Mutating a nanobody against a Streptomyces DsbA family protein

The target was a DsbA family protein from Streptomyces: MSDSTPAAPVVLDIWCDLECPDCHQALSDVRAVRARYGDRVEIRLRHFPLEKHKHAYAAAQAAEEATAQGQDWPYIEALLARTADLGRTGEPVLLDVARELDLDAEEFDTALIDGRHLLIVDADQAEGKAIGVTAT

The starting nanobody, numbered sequentially like the target, was: EVQLVESGGGLVQAGGSLRLFCAASGFIPNVKLSAWLRQAPGKRREWVALIKRDGTIYYADSVKDRFTISRDNAKNTVSLQMNSLKPEDTAIYFCARLLDEFSSLWGQGTQVTVSS

Modelled complex:
């Protein structure tokens, strides 16, 4: 039996509302899973914005734009550390995080307005509802 | 229920062209944008091209200058002309329409395979 056998990683979906502080607490679990299993696990964020969180949809779109610019998890982690600020002030926080990571802020701002990522966010939320997700 | 149905997918050689069509089975009021998205094997679904109600069009960088989205409001169809196809364009292609930030309509998808 060879340890070098190229097996496909196990995919672990994590359903998150990016305005939810409980998702920030889950980051330590994400880091622990990665440390233990390495490349044998692929952790994917799935969007589940809650209606009570008025900036959750914008945050989900922002995470998708960060993914398009190649920095999905750095953006997600930085944003989750600032959920109180996001709830209070909204879109300025999303752009501040993008600038801190040296992302293209003009393209980022355009993407938050034109709805290009909303279809993906809606698809994730619908799948989450179908499998019984009710909270993150 | 109004349904979206994609057609025009298939197998094509690299450098070739395909035209995808998306037809709605009935009237859909208040569409904010119409889009094509794709999902390659093992990858996340990604948007490809969109056309907003006001006619503004955006393309993903990977398809810019090769793909053209167009809309025929009289026939209630949206199409995607795909030129200069590459093996990395191989995916299931979905049409979708965003109604508001909480709701959207999706087709079943059509397979496009580009052989080298």

All structures and outcomes here were computed, not measured.

Incorporating Leu33 to Tyr in CDR1 and Tyr58 to Lys in CDR2 was predicted to boost affinity. Leu33 had rested against the target's loop residue Gly115. The tyrosine kept that contact, hydrogen-bonded to the glycine's backbone and reached the target's Leu119, whereas Lys58 only grazed the target's Asp114, where the old ring had lain. Tyr33 seemed the likelier contributor, though neither mutation was tested alone. This candidate became the parent.

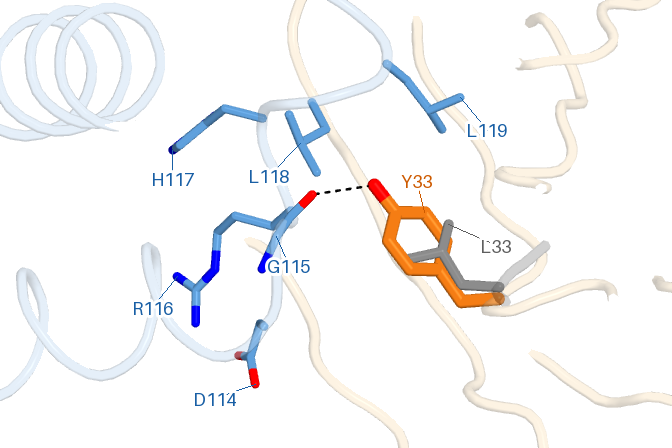
Leu33 to Tyr near the target's Gly115 and Leu119, with the old side chain gray, the new one orange and target residues blue. The close-ups each come from a single predicted structure, whose polar contacts are dashed; the discussion ignores those that don't recur across predictions.

With Leu50 to Glu and Lys58 to Tyr in CDR2, the binder was expected to fall far short of the parent. Leu50 had lain against the target's Arg116. The glutamate lost that contact and put a negative charge near the target's Asp114, a plausible source of repulsion, while Tyr58 made only glancing contacts.

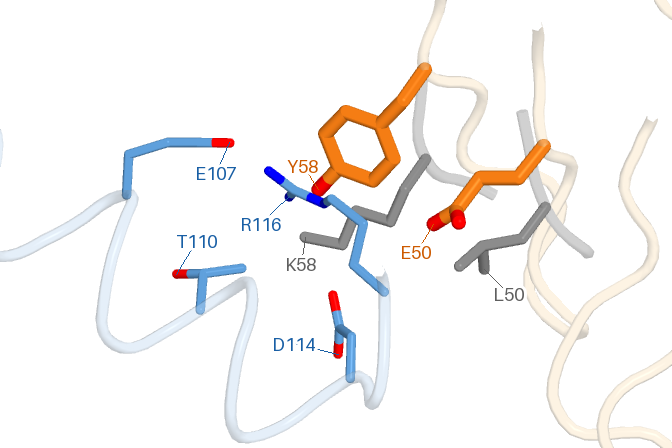
Leu50 to Glu and Lys58 to Tyr, with the target's Asp114 and Arg116.

The candidate with Asp100 to Leu and Ser104 to Asp in CDR3 gave a predicted loss of affinity. Leu100 gave up a faint contact with the target's Asp122. Asp104 sat closer against the target's Leu119 and Asp122 than the serine had, but bringing like charges together may have outweighed the closer fit.

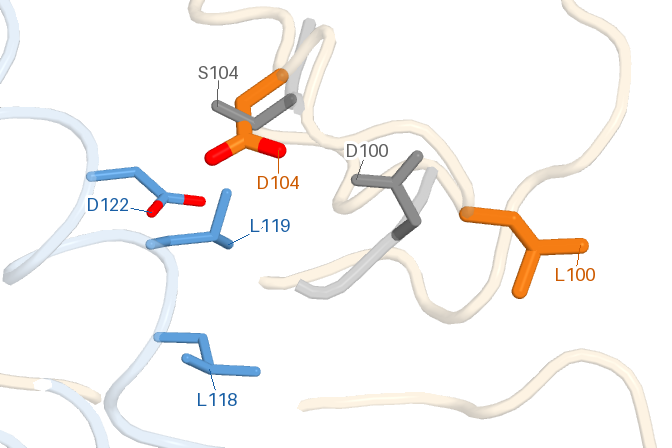
Asp100 to Leu and Ser104 to Asp, with the target's Leu119 and Asp122.

Against the parent, the candidate carrying Arg97 to Phe and Asp100 to Lys in CDR3 was modelled as the weaker binder. Phe97 skimmed the target's Leu119 just as the arginine had, and Lys100 found no lasting partner despite the target's acidic Asp122 nearby. Such small contact changes did not explain the loss.

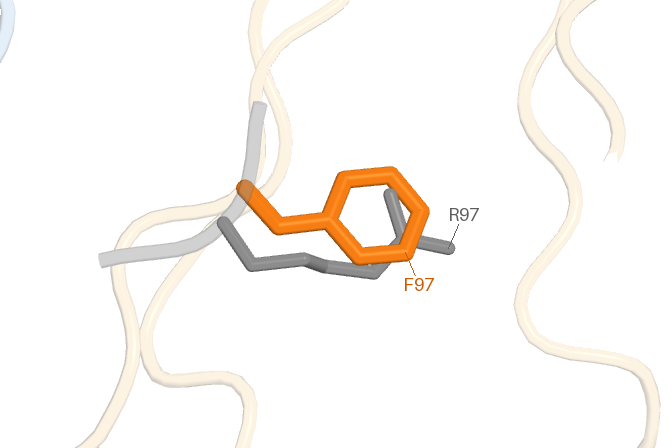
Arg97 to Phe, with no target residue close enough to draw.

Introducing Arg97 to Tyr and Leu98 to Thr was predicted to reduce affinity sharply. Leu98 had nestled against Leu118 and Leu119 on a target helix. The smaller, polar threonine only brushed Leu119, and Tyr97 made no stable contact. Uncovering that hydrophobic patch was a likely cost.

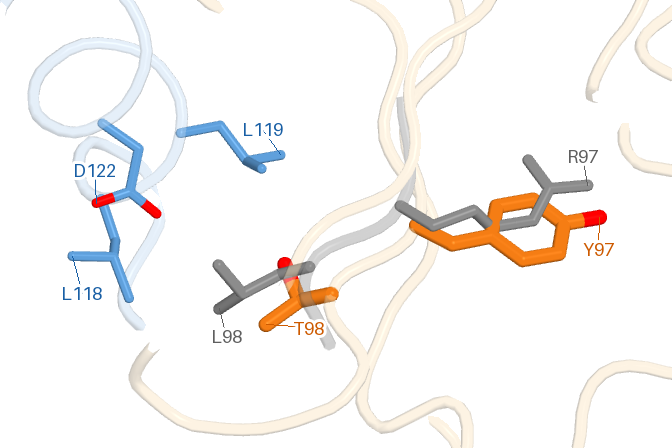
Arg97 to Tyr and Leu98 to Thr, with the target's Leu118 and Leu119.

With Ala96 to Ile and Ser103 to Phe in CDR3, the binder was expected to trail the parent badly. Ala96 had sat against the target's Leu119, and Ser103 at the fringe of its Asp122. Added bulk may have been the trouble, but the mutant could not be placed reliably, so its contacts offered no explanation.

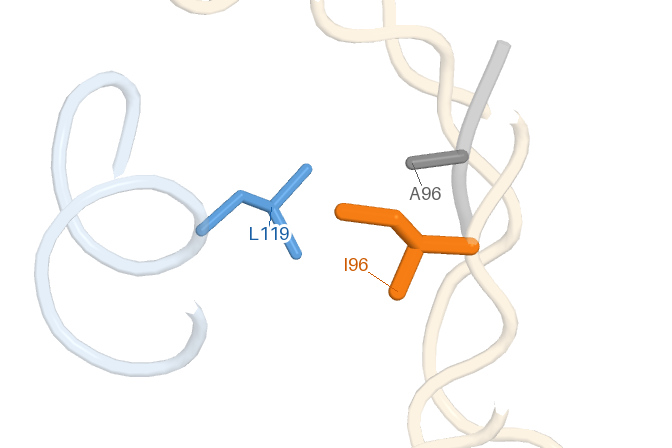
Ala96 to Ile, with the target's Leu119.

Combining Asp100 to Glu with Ser104 to Arg gave a large predicted loss. Unlike the serine, Arg104 formed a salt bridge with the target's Asp122 and lay along Leu118 and Leu119, while Glu100 had no steady partner. However, the binder's Leu98 came off the target's Leu119 and its Phe102 left the target's Tyr57. The long arginine may have won its contacts at its neighbours' expense.

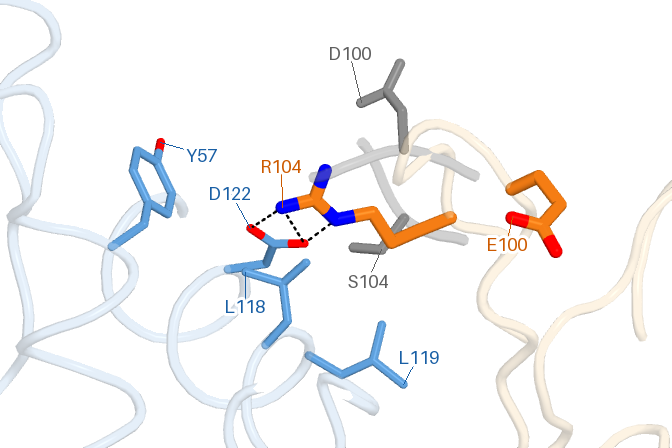
Asp100 to Glu and Ser104 to Arg, with the target's Leu118, Leu119 and Asp122.

Relative to the parent, the candidate with Arg97 to Thr and Leu98 to Val was computed to bind much more weakly. Thr97 lost the arginine's light touch on the target's Leu119. Val98 still met Leu119 but no longer reached Leu118, suggesting that length mattered here as well as hydrophobicity.

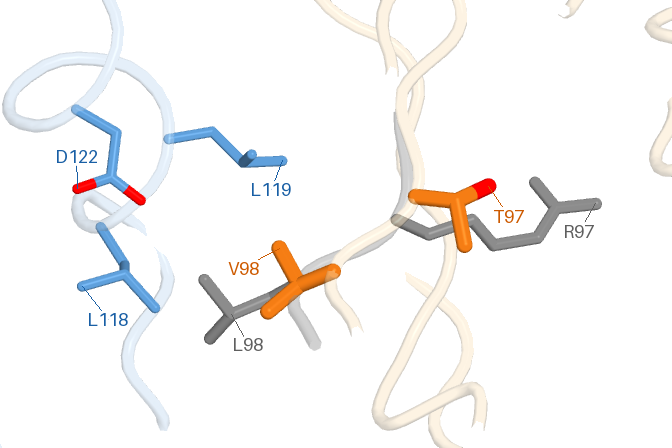
Arg97 to Thr and Leu98 to Val, with the target's Leu118 and Leu119.

Incorporating Leu50 to Gln and, in CDR3, Phe102 to Tyr was predicted to lower affinity. The glutamine made only slight contact with the target's Arg116, where leucine had fitted closely, and Tyr102 lost the phenylalanine's contact with the target's Tyr57. The binder's Lys58 also came near the like-charged Arg116. Any of these could have contributed.

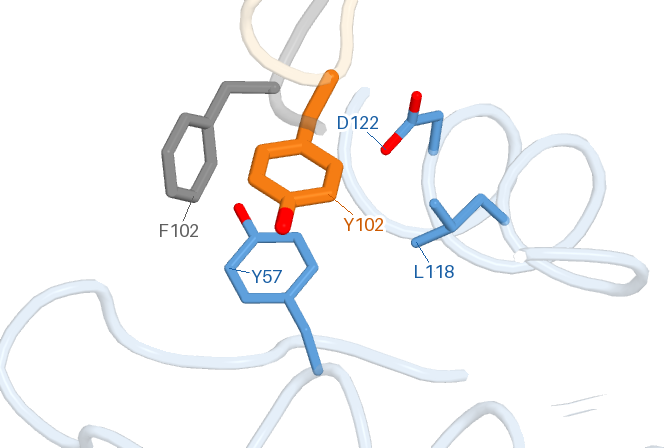
Phe102 to Tyr, with the target's Tyr57, Leu118 and Asp122.

With Leu98 to Val and Ser103 to His, the binder was expected to fall well below the parent. Valine again held the target's Leu119 but missed Leu118, and His103 lost the serine's marginal contact with the target's Asp122. Every candidate that shortened Leu98 had fared poorly, although each carried another mutation.

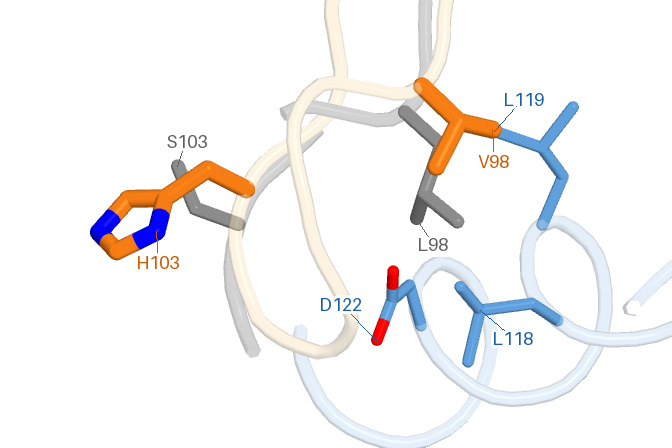
Leu98 to Val and Ser103 to His, with the target's Leu118, Leu119 and Asp122.

The CDR2 pair Lys52 to Tyr and Lys58 to Tyr gave a predicted gain in affinity. Lys52 had simply leaned on the target's Asp114, whereas Tyr52 also hydrogen-bonded to its side chain and backbone. Tyr58 replaced the lysine's faint contacts with hydrogen bonds to the target's Asp114 and Arg116, and lay against the arginine. Tyrosine, offering both a flat ring and a hydroxyl, seemed well suited to this charged patch. This candidate became the parent.

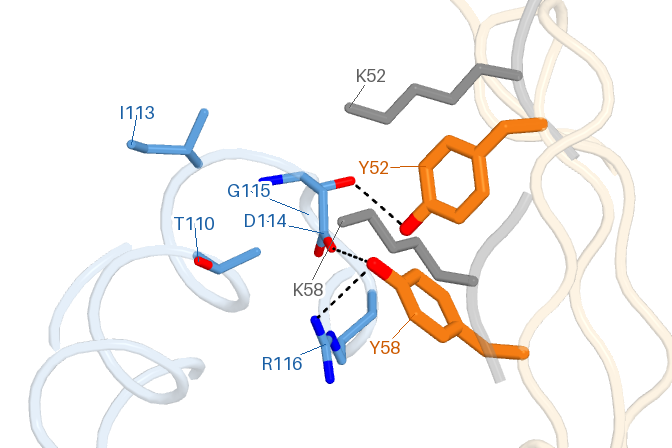
Lys52 to Tyr and Lys58 to Tyr, with the target's Asp114 and Arg116.

Compared with this parent, the candidate with Tyr33 to Ile and Ala96 to Asp was predicted to be far weaker. Isoleucine could not hydrogen-bond to the target's Gly115 backbone, and the ring's broad contact with Gly115, Arg116 and Leu119 largely vanished. Asp96, like the alanine in this parent, only grazed the target's Leu119, but a charge beside that hydrophobic residue may have added a penalty.

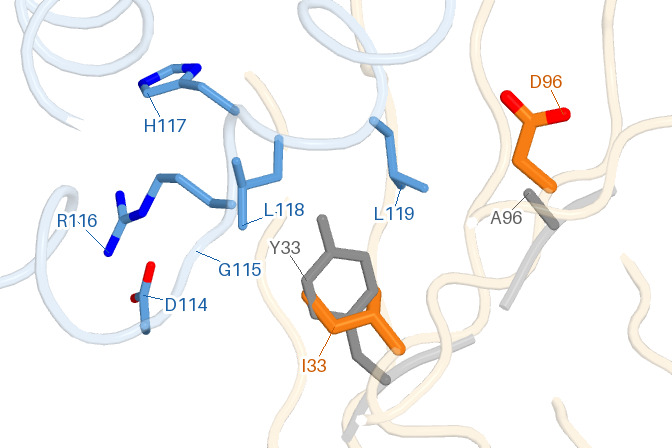
Tyr33 to Ile and Ala96 to Asp, with the target's Gly115, Arg116 and Leu119.

Introducing Tyr33 to Lys and Tyr52 to Ala was predicted to cut affinity steeply. Lys33 hydrogen-bonded to the backbone of the target's Asp114 but reproduced none of the ring's contacts, and Ala52 was too short to hold Asp114. A new polar link apparently could not make up for the missing tyrosines.

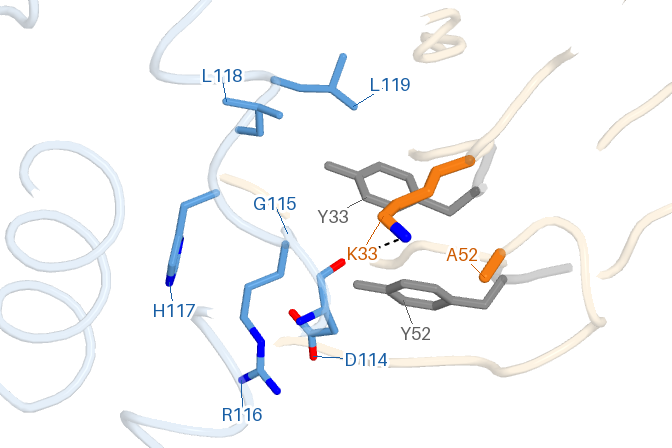
Tyr33 to Lys and Tyr52 to Ala, with the target's Asp114, Gly115 and Arg116.

With Tyr58 to Asp and Ser104 to Trp, the binder was expected to underperform the parent. Despite its complementary charge, Asp58 scarcely reached the target's Arg116, and the tyrosine's hydrogen bonds disappeared. Trp104 kept the hydrogen bond that serine now made to the target's Asp122 and added contact with Leu118 and Leu119. The binder's Trp47, however, lost its hydrogen bonds to the target's Arg116 and His117, so a looser hold around Arg116 may have dominated.

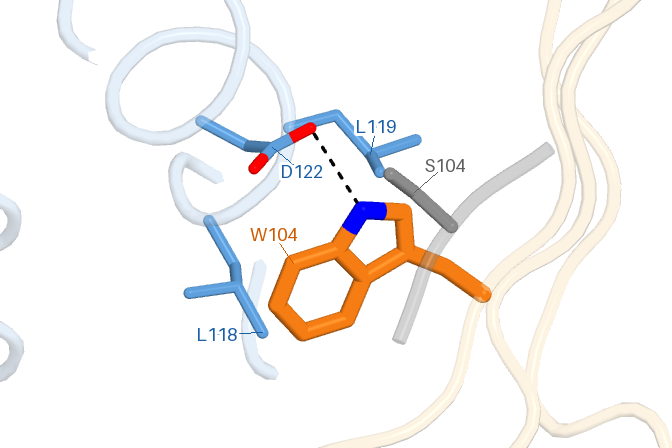
Ser104 to Trp, with the target's Leu118, Leu119 and Asp122.

The candidate with Tyr52 to Leu and Tyr58 to Phe showed a large predicted loss. Leu52 made no lasting contact, and Phe58 rested on the target's Asp114 rather than Arg116. Neither side chain could hydrogen-bond, so the aspartate lost these polar partners, a probable cost.

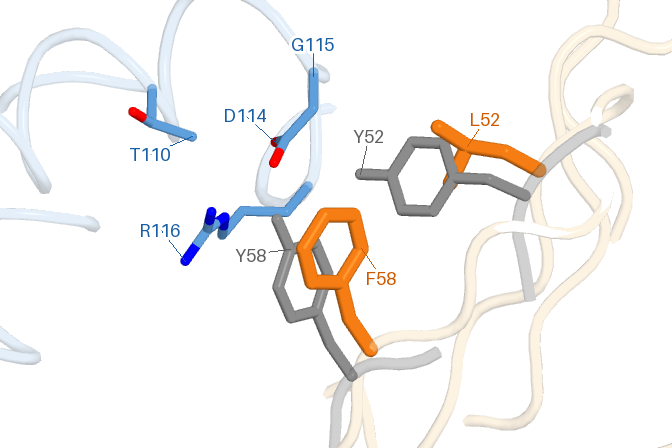
Tyr52 to Leu and Tyr58 to Phe, with the target's Asp114 and Arg116.

Against the parent, the candidate with Leu50 to Thr and Tyr58 to Pro was modelled as the stronger binder. Local contacts did not explain this: Thr50 only brushed the target's Arg116, which leucine had pressed against, and Pro58 stayed against that arginine without the tyrosine's hydrogen bonds. Elsewhere, the framework's Lys43 gained a salt bridge to the target's Glu42, and its Leu37 moved from the target's Leu119 to Ile120. The smaller side chains may have let the nanobody settle differently. This candidate became the parent.

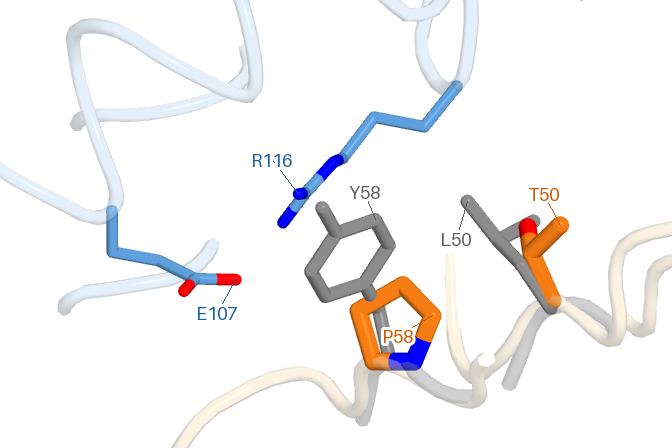
Leu50 to Thr and Tyr58 to Pro near the target's Glu107 and Arg116, with the old binder laid onto the new pose.

Incorporating Tyr33 to Gly and Pro58 to Ser was predicted to reduce affinity greatly. Ser58 exchanged the proline's close fit against the target's Arg116 for a hydrogen bond, but Gly33 lost all of the tyrosine's contacts. The binder's Ala96 and Leu98 picked up the target's Leu119 and Gly115, respectively, apparently without replacing the ring.

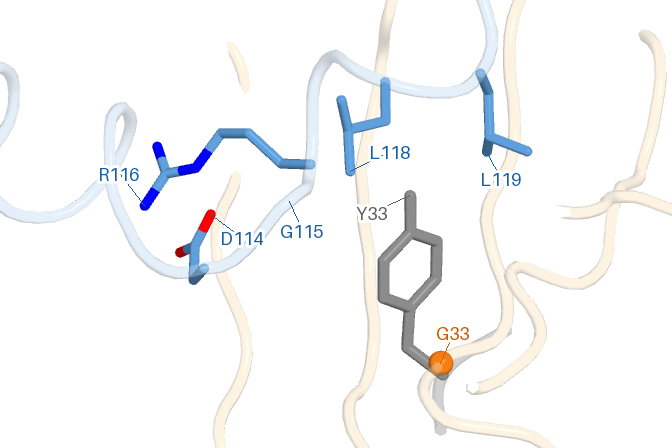
Tyr33 to Gly, with the target's Gly115, Arg116 and Leu119.

The best design overall carried Leu33 to Tyr, Leu50 to Thr, Lys52 to Tyr and Tyr58 to Pro. It had a confidently modelled interface and was predicted to bind far better than the starting nanobody: EVQLVESGGGLVQAGGSLRLFCAASGFIPNVKYSAWLRQAPGKRREWVATIYRDGTIPYADSVKDRFTISRDNAKNTVSLQMNSLKPEDTAIYFCARLLDEFSSLWGQGTQVTVSS

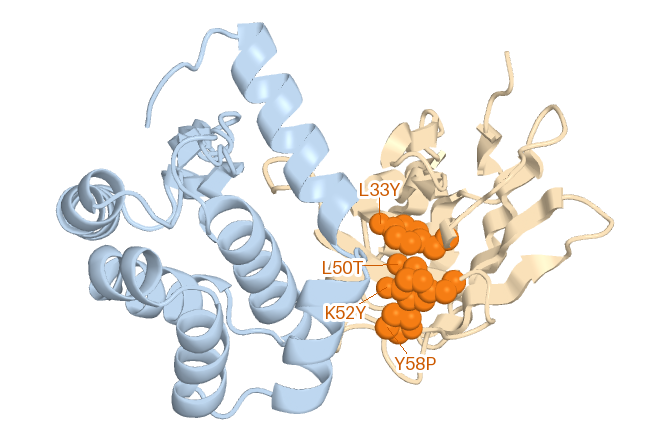
The final complex, with the target pale blue, the binder pale orange and side chains that differ from the start as orange spheres.

The predictions favored a binder centred on the target's stretch from Asp114 to Ile120. They favored tyrosine at binder position 33, covering Gly115, Arg116 and Leu119 while hydrogen-bonding to the backbone, and tyrosine at 52 as a hydrogen-bonding partner for Asp114. Beside the target's Arg116, compact Thr50 and Pro58 did best together, though position 58 accepted varied chemistry. The framework supplied the rest: hydrophobic Leu37 and Trp106 met the target's Ile120 and Leu119, Trp47 covered its Arg116 and His117, Ala60 and Asp61 met its Ala68, and basic Lys43 and Arg44 paired with its Glu42 and Glu64.

Since mutations came in pairs, these preferences remained inferences. The predictions argued against replacing Tyr33 or Tyr52, shortening Leu98, or putting acidic side chains near the target's Asp114 or Asp122. No candidate that altered CDR3 improved on its parent, even with a new salt bridge or a larger ring against the target.